A binder to this site must fit a surface made largely of loops and strands, where exposed aromatic and aliphatic side chains lie among glycines and acidic groups. The chemical problem is to cover the nonpolar patches without leaving nearby polar groups short of partners. The target was a Rieske domain-containing protein from a Bacteroidia bacterium, and the starting design was a 69-residue helical minibinder.

Target sequence: MRRNVLILSVVIGFVSLGCQEKRESLLPNVDVYITISLTLPQFESLNYPGNVYVYSDRGYLNNGVYVVRMSPNDFAAFDVTCTDHLDKVAATRLEGGMVAKCPECKEEYQLFNYGYNADESKHLQQYRVERLEGGNVIVVRN

Starting binder sequence: GLSEEERKKRRQAINMKKYQPTMNRIVEQIVELRRQLDESSSPEERADLRAQIKALPAEAMAILRFIMQ

Backbone model:
């Protein structure tokens, strides 16, 4: 009986995905729906680019959600939880304006850069931010 | 008298205000380039956009580190 030696060369083309901030779920069992009125005093800072509001008691295990005014026309939102330390439920801390630092690994997630770390090998869980008609209300969600 | 910690925080606030326009401009550039990257299917265009993006986050981090010293 002849032994078949079949060498299959499979070229696996990896499609380089662009930033899929709201398509990828890195955290299990998270359900986020936050309505923010930008006219309320507690949220006034979100009317100015460069500011971050830390929304407590939401997101993964209620660790919090960063809500960021990225530019005059754009917001972004991220879970406070370090995605490299889910087993320890490590909550990052806001440092240096728009940087979230993990207390466990000291990794720095750049909120101004959509939550990526410096070499973009890791990022925080991103949430969608939708601005409702009239412009005074935003919704932060999965 | 202000404590050393309070003087540091005041200096950081002054520097943040001074550099805010520059930070806003860099962040707006990041936002726009990543929007273009998200919409591009051309490998050559995507490589060019990624090259342009690489320097901007490092520049932003340098400014933030200066502000916080």

All structures and effects on binding were computed, not measured. Each variant carried mutations in the binder and was compared with the baseline, the best design up to that point, which it replaced only if it improved on it.

## Variant 1: positions 27, 50 and 68

With Val27 to Leu, Arg50 to Leu and Met68 to Asp, the predicted interaction was greatly weakened. No reliable complex emerged. Val27, on the first helix, had rested against target Met70 and Phe112. On the second, Met68 had covered target Gly96, while Arg50 had no stable partner. A carboxylate may suit that glycine surface poorly, although the mutations were not separated.

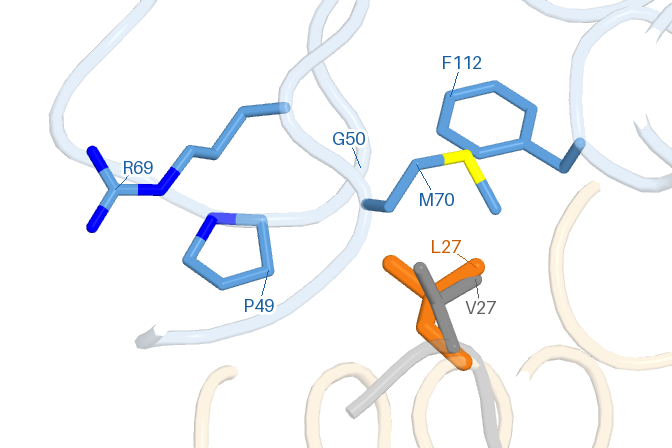
Val27 to Leu near target Met70 and Phe112, with the old side chain gray, the new one orange and target residues blue. Here and below, any dashes link polar atoms that lie close in one sampled model; the text follows the consensus of the predictions, so the two can differ.

## Variant 2: positions 27, 28 and 31

Val27 to Phe, Glu28 to Trp and Val31 to Phe were together predicted to reduce affinity. Phe27 kept target Phe112 but exchanged Met70 for Met98, Trp28 added target Ser71 to Pro72, and Phe31 retained target Met70, Asp74 and Tyr114. The binder shifted, bringing its Glu32 near target Asp74, and this repulsion may have offset the added aromatic surface.

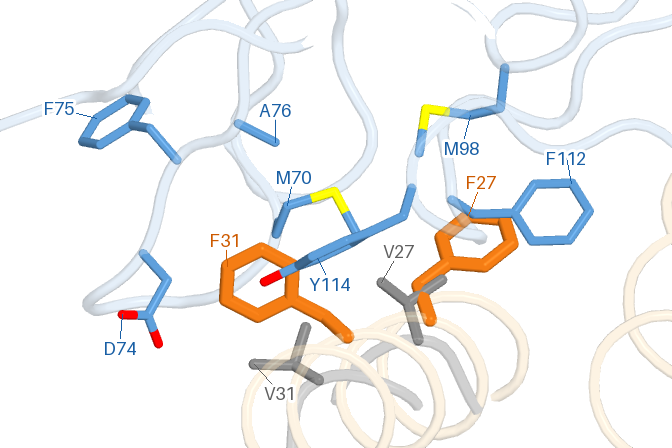
Val31 to Phe and Val27 to Phe among target Met70, Asp74, Met98, Phe112 and Tyr114.

## Variant 3: positions 16 and 28

The binder with Met16 to Gln and Glu28 to Asn was a much weaker predicted hit than the baseline. Its placement was uncertain. Met16 had only grazed target Gly97, and Glu28 had lain against target Pro72. Such modest contacts did not explain so large a loss.

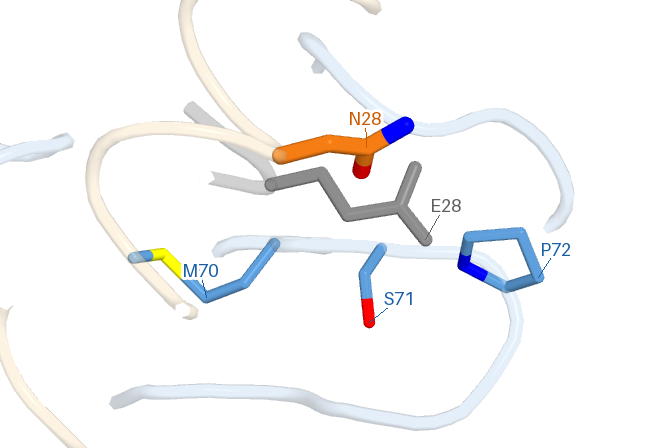
Glu28 to Asn beside target Met70, Ser71 and Pro72.

## Variant 4: positions 30, 31 and 50

Ile30 to Val, Val31 to Tyr and Arg50 to Asp likely made a far looser binder, for which no dependable geometry was computed. Ile30 and Val31 had both met target Tyr114, so shrinking one and enlarging the other may have spoiled their joint fit. Asp50 also brought negative charge toward an acidic site.

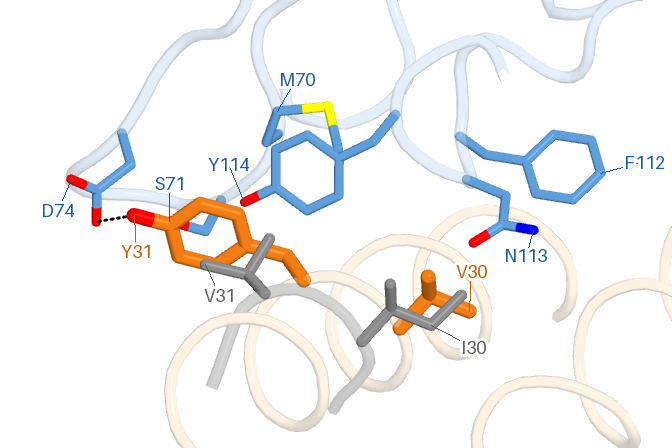
Val31 to Tyr and Ile30 to Val near target Met70, Asp74 and Tyr114.

## Variant 5: positions 34, 46 and 64

Carrying Arg34 to Asn, Arg46 to His and Leu64 to Ser, the binder was predicted to bind far worse. Arg34 had hydrogen-bonded to target Asn113, lain along Tyr114 and Tyr116, and paired with Glu120. In a different binding mode, Asn34 met target Met70 and the Phe112 backbone. Ser64 bonded to the target Gly96 backbone, whereas leucine had covered Phe112. Position 46 remained unengaged. Short polar groups apparently could not replace the lost charge pairing and nonpolar contact.

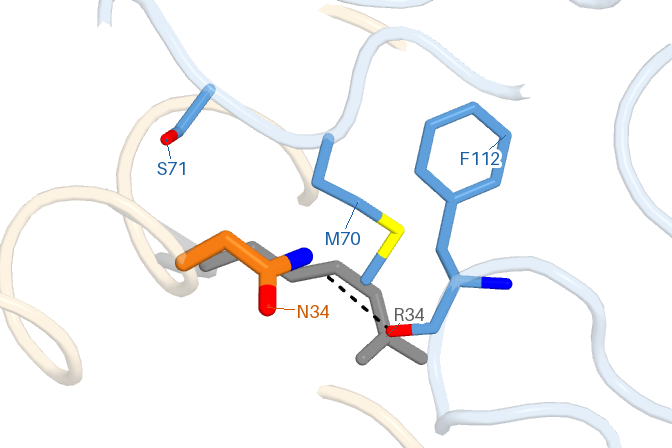
Arg34 to Asn near target Met70, Ser71 and Phe112, with the old binder laid onto the new pose.

## Variant 6: positions 24 and 30

Asn24 to Asp with Ile30 to Val was a large predicted loss for binding. The complex could not be modelled reliably. Asn24 had brushed target Pro49 and Gly50, where aspartate could not donate a side-chain hydrogen bond to a backbone carbonyl. Valine may also have covered target Tyr114 less fully.

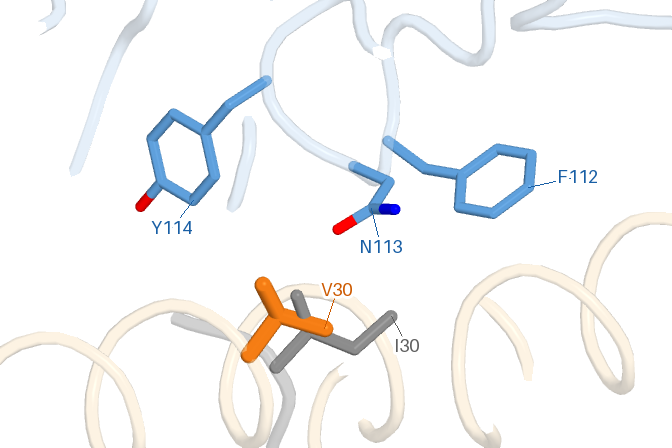
Ile30 to Val near target Phe112, Asn113 and Tyr114, with the variant laid onto the earlier pose.

## Variant 7: positions 46, 57 and 64

In the variant with Arg46 to Ser, Pro57 to His and Leu64 to Tyr, the modelled interaction was sharply weakened. No clear binding mode remained. Arg46 had lacked a steady partner, whereas Pro57 had met target Asn113 and Leu64 target Phe112. The new rings may have been hard to accommodate together on this helix face.

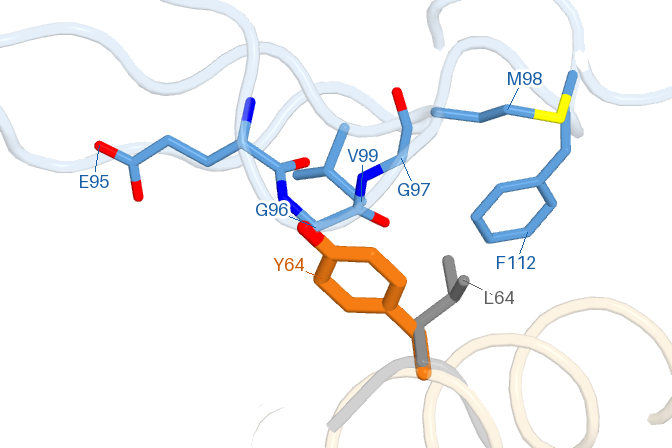
Leu64 to Tyr near target Gly96, Met98 and Phe112, with the variant laid onto the earlier pose.

## Variant 8: positions 20, 61 and 68

The combination of Gln20 to Val, Met61 to Tyr and Met68 to His was classed as strongly affinity-reducing in the prediction. It yielded no trustworthy structure. Valine could not reproduce the hydrogen bond from Gln20 to the target Pro49 backbone. Rigid rings also replaced the flexible methionines that had fitted against target Val99, Gln110 and Phe112 (Met61) and Gly96 (Met68).

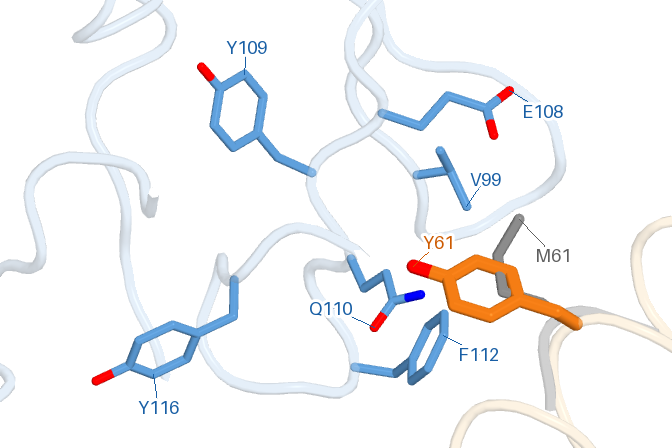
Met61 to Tyr near target Val99, Gln110 and Phe112, with the variant laid onto the earlier pose.

## Variant 9: positions 24, 27 and 57

With Asn24 to Asp, Val27 to Phe and Pro57 to His, the binder was a far weaker computed hit. Its position was unresolved. The original residues had faced target Pro49, Phe112 and Asn113, respectively. Each mutation had already appeared in a poorer variant, but never alone, so none could be singled out.

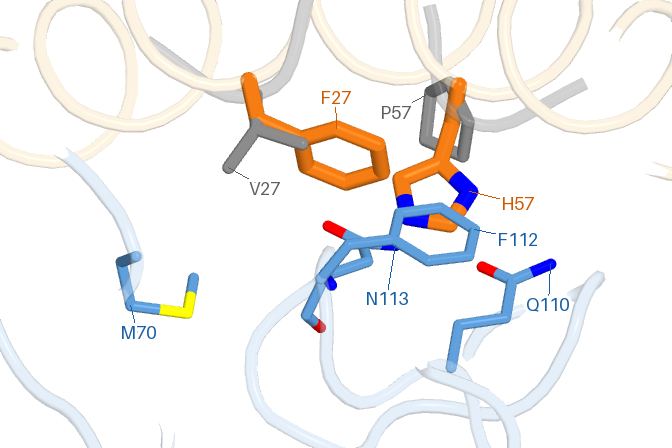
Pro57 to His and Val27 to Phe near target Met70, Phe112 and Asn113, with the variant laid onto the earlier pose.

## Variant 10: positions 27, 53 and 57

Val27 to Trp, Ile53 to Arg and Pro57 to Ser likely left the binder neither tighter nor looser. Trp27 left target Met70 and spread over Gly50, Gly97, Met98 and Phe112. Arg53 formed a salt bridge with target Glu120, which isoleucine had scarcely reached, and Ser57 hydrogen-bonded to target Gln110. As the binder shifted, however, Val31 lost target Tyr114 and Arg34 lost target Asn113 and Tyr116. Gains and losses seemed to cancel, and the baseline was retained.

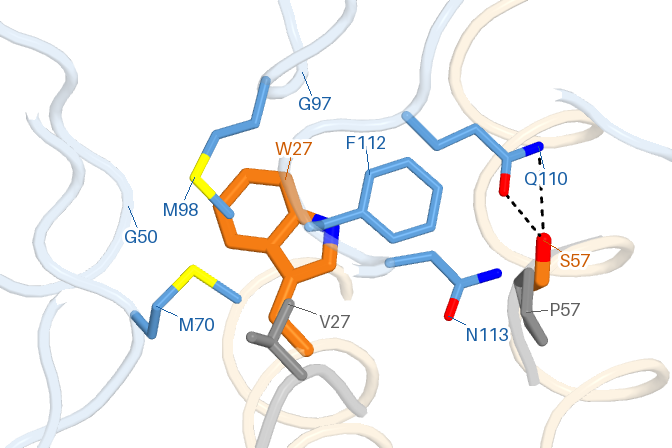
Val27 to Trp and Pro57 to Ser near target Gly50, Met98, Gln110 and Phe112.

## Variant 11: positions 30, 53 and 57

Carrying Ile30 to Asn, Ile53 to Leu and Pro57 to Leu, the binder was expected to bind much worse. No credible arrangement was found. Asparagine put a polar amide where isoleucine had covered target Tyr114, and leucine added bulk at position 57, beside target Asn113. Either may have mattered more than the conservative change near target Glu120.

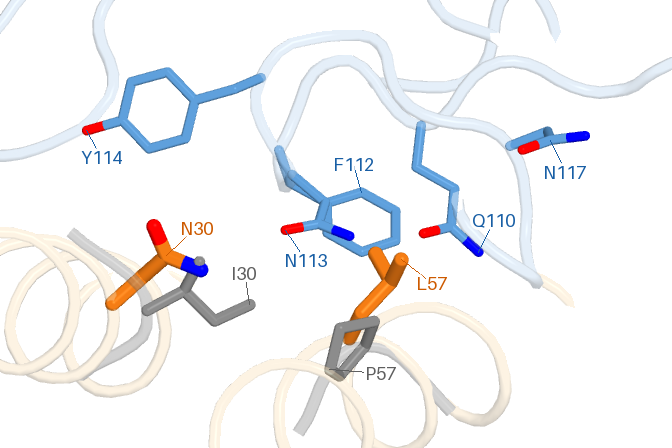
Pro57 to Leu and Ile30 to Asn near target Phe112, Asn113 and Tyr114, with the variant laid onto the earlier pose.

## Variant 12: positions 16, 27 and 64

Met16 to Arg, Val27 to Thr and Leu64 to Tyr were jointly a large predicted gain for binding, and became the baseline. Arg16 reached target Tyr48, Thr27 moved to target Ser71, and Tyr64 left target Phe112 for Gly96, Gly97 and Met98. In the shifted complex, binder Met23 met target Gly50 and Met98, although Val31 lost target Met70 and Tyr114. A flat ring plausibly suited the exposed glycine backbone, yet Tyr64 had also appeared in variant 7, so any benefit depended on context.

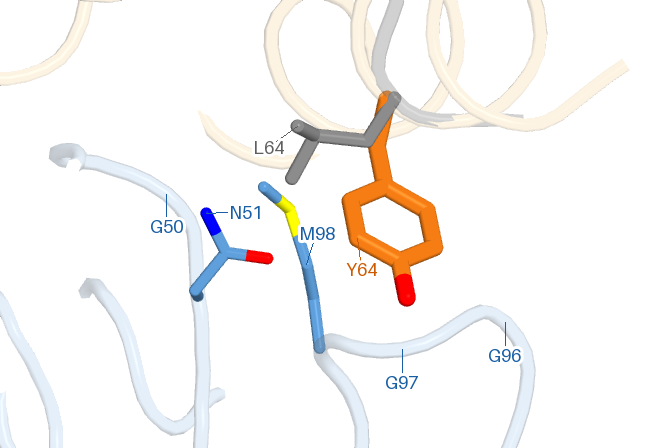
Leu64 to Tyr against target Gly96, Gly97 and Met98, with the old binder laid onto the new pose.

## Variant 13: positions 20, 50 and 64

With Gln20 to Phe, Arg50 to Ile and Tyr64 to Ile, the predicted interaction was severely weakened. No reliable placement survived. The mutations removed the groups that had hydrogen-bonded to the target Pro49 backbone, paired with target Glu120 and covered the target glycine loop, respectively. Any of these losses could have contributed.

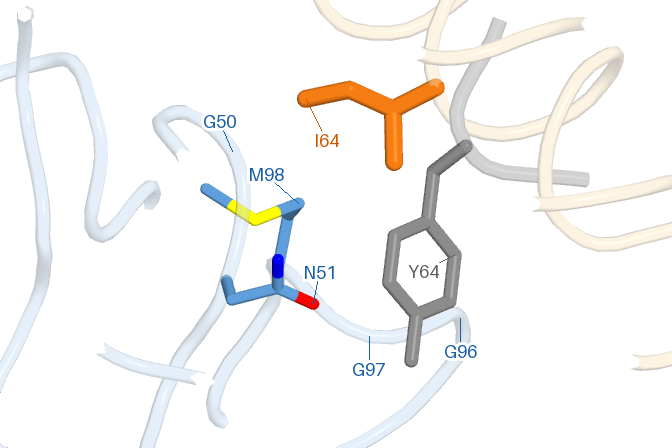
Tyr64 to Ile beside target Gly96, Gly97 and Met98.

## Variant 14: positions 16 and 64

Arg16 to Asn with Tyr64 to Trp was computed to reduce affinity greatly. The binding mode was indeterminate. Asparagine may have been too short to reach target Tyr48, and tryptophan, though aromatic, may have fitted the target loop from Gly96 to Met98 less well than tyrosine.

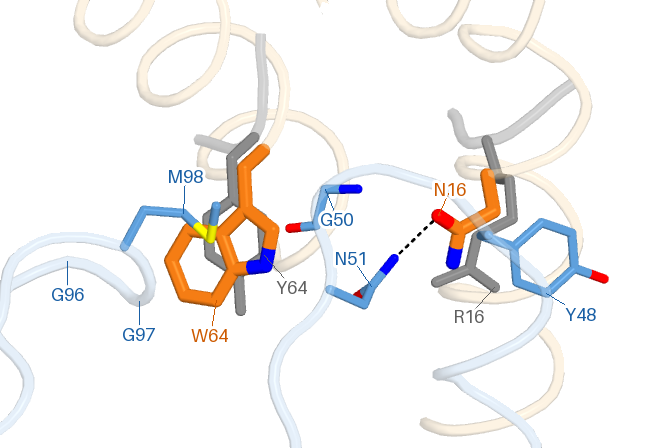
Tyr64 to Trp and Arg16 to Asn near target Tyr48, Gly96, Gly97 and Met98.

## Variant 15: positions 57 and 60

The binder with Pro57 to Ala and Ala60 to Tyr was a stronger predicted hit, and became the baseline. Both positions now met target Phe112, having previously touched Gln110 and Met98, respectively. Aromatic contact and a more helix-compatible alanine may both have helped. As the binder shifted, Thr27 gained target Met70, Arg16 moved from target Tyr48 to Gly96, and Asn24 took over from Gln20 the hydrogen bond to the target Pro49 backbone.

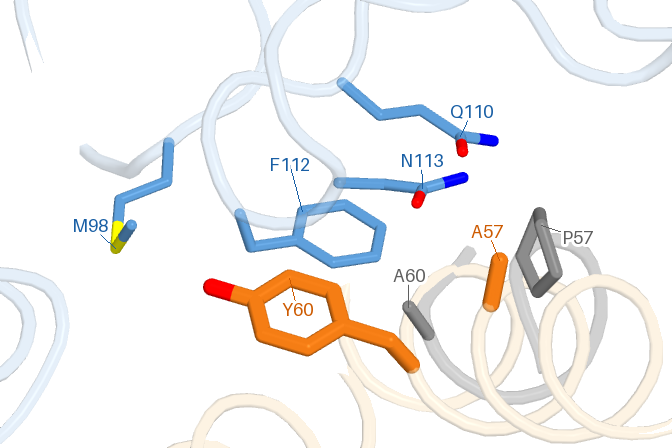
Pro57 to Ala and Ala60 to Tyr near target Met98, Gln110 and Phe112, with the old binder laid onto the new pose.

## Variant 16: positions 30, 61 and 65

Ile30 to Leu, Met61 to Val and Arg65 to Thr likely made the binder much looser. Leu30 preserved contact with target Phe112 and Asn113, but Val61 kept only Phe112, losing Val99 and Gln110, and Thr65 lost the salt bridge to target Glu108. Binder Tyr64 also slipped from target Val99 to Gly96 and Gly97. The shortened second-helix side chains were therefore the more plausible cause.

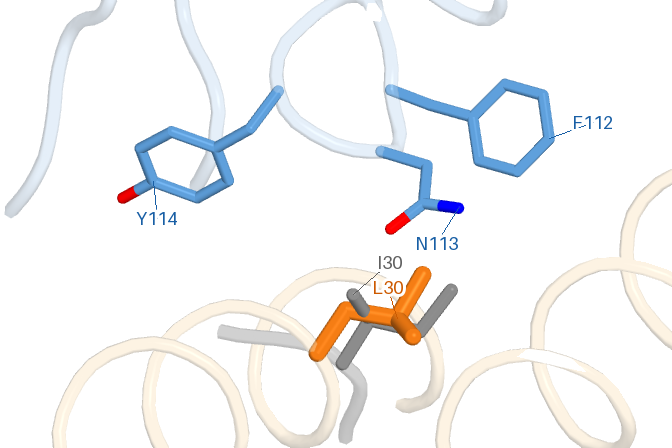
Ile30 to Leu beside target Phe112, Asn113 and Tyr114.

## Requirements of the site

The best design was variant 15, which combined Arg16, Thr27, Ala57, Tyr60 and Tyr64. It was predicted to bind far better than the starting design, with a confidently modelled interface.

Final binder sequence: GLSEEERKKRRQAINRKKYQPTMNRITEQIVELRRQLDESSSPEERADLRAQIKALAAEYMAIYRFIMQ

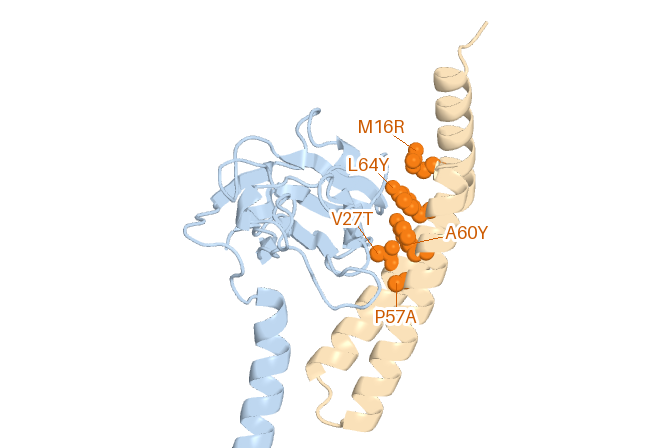
The final complex, with the target pale blue, the binder pale orange and side chains differing from the start as orange spheres.

The predictions favored enclosing target Phe112 between both binder helices, using compact Thr27 and Ala57, aliphatic Ile30, aromatic Tyr60 and flexible Met61. Beside this core, Val31 covered target Met70 and Tyr114, while Met61 and Tyr64 met target Val99. Around it, the models favored long basic side chains, with Arg34 pairing with target Glu120 and Arg65 with target Glu108, and a hydrogen-bond donor such as Asn24 for the target Pro49 backbone. Binder Asp38 also paired with target Lys22.

The predictions disfavored variants that shortened positions 34, 61 or 65, placed a smaller residue at 30, put histidine or leucine at 57, or introduced aspartate at 24, 50 or 68. Large aromatics at 27 or 31 brought no net gain. Because every variant combined mutations, these preferences remained inferences about combinations rather than established effects of single residues.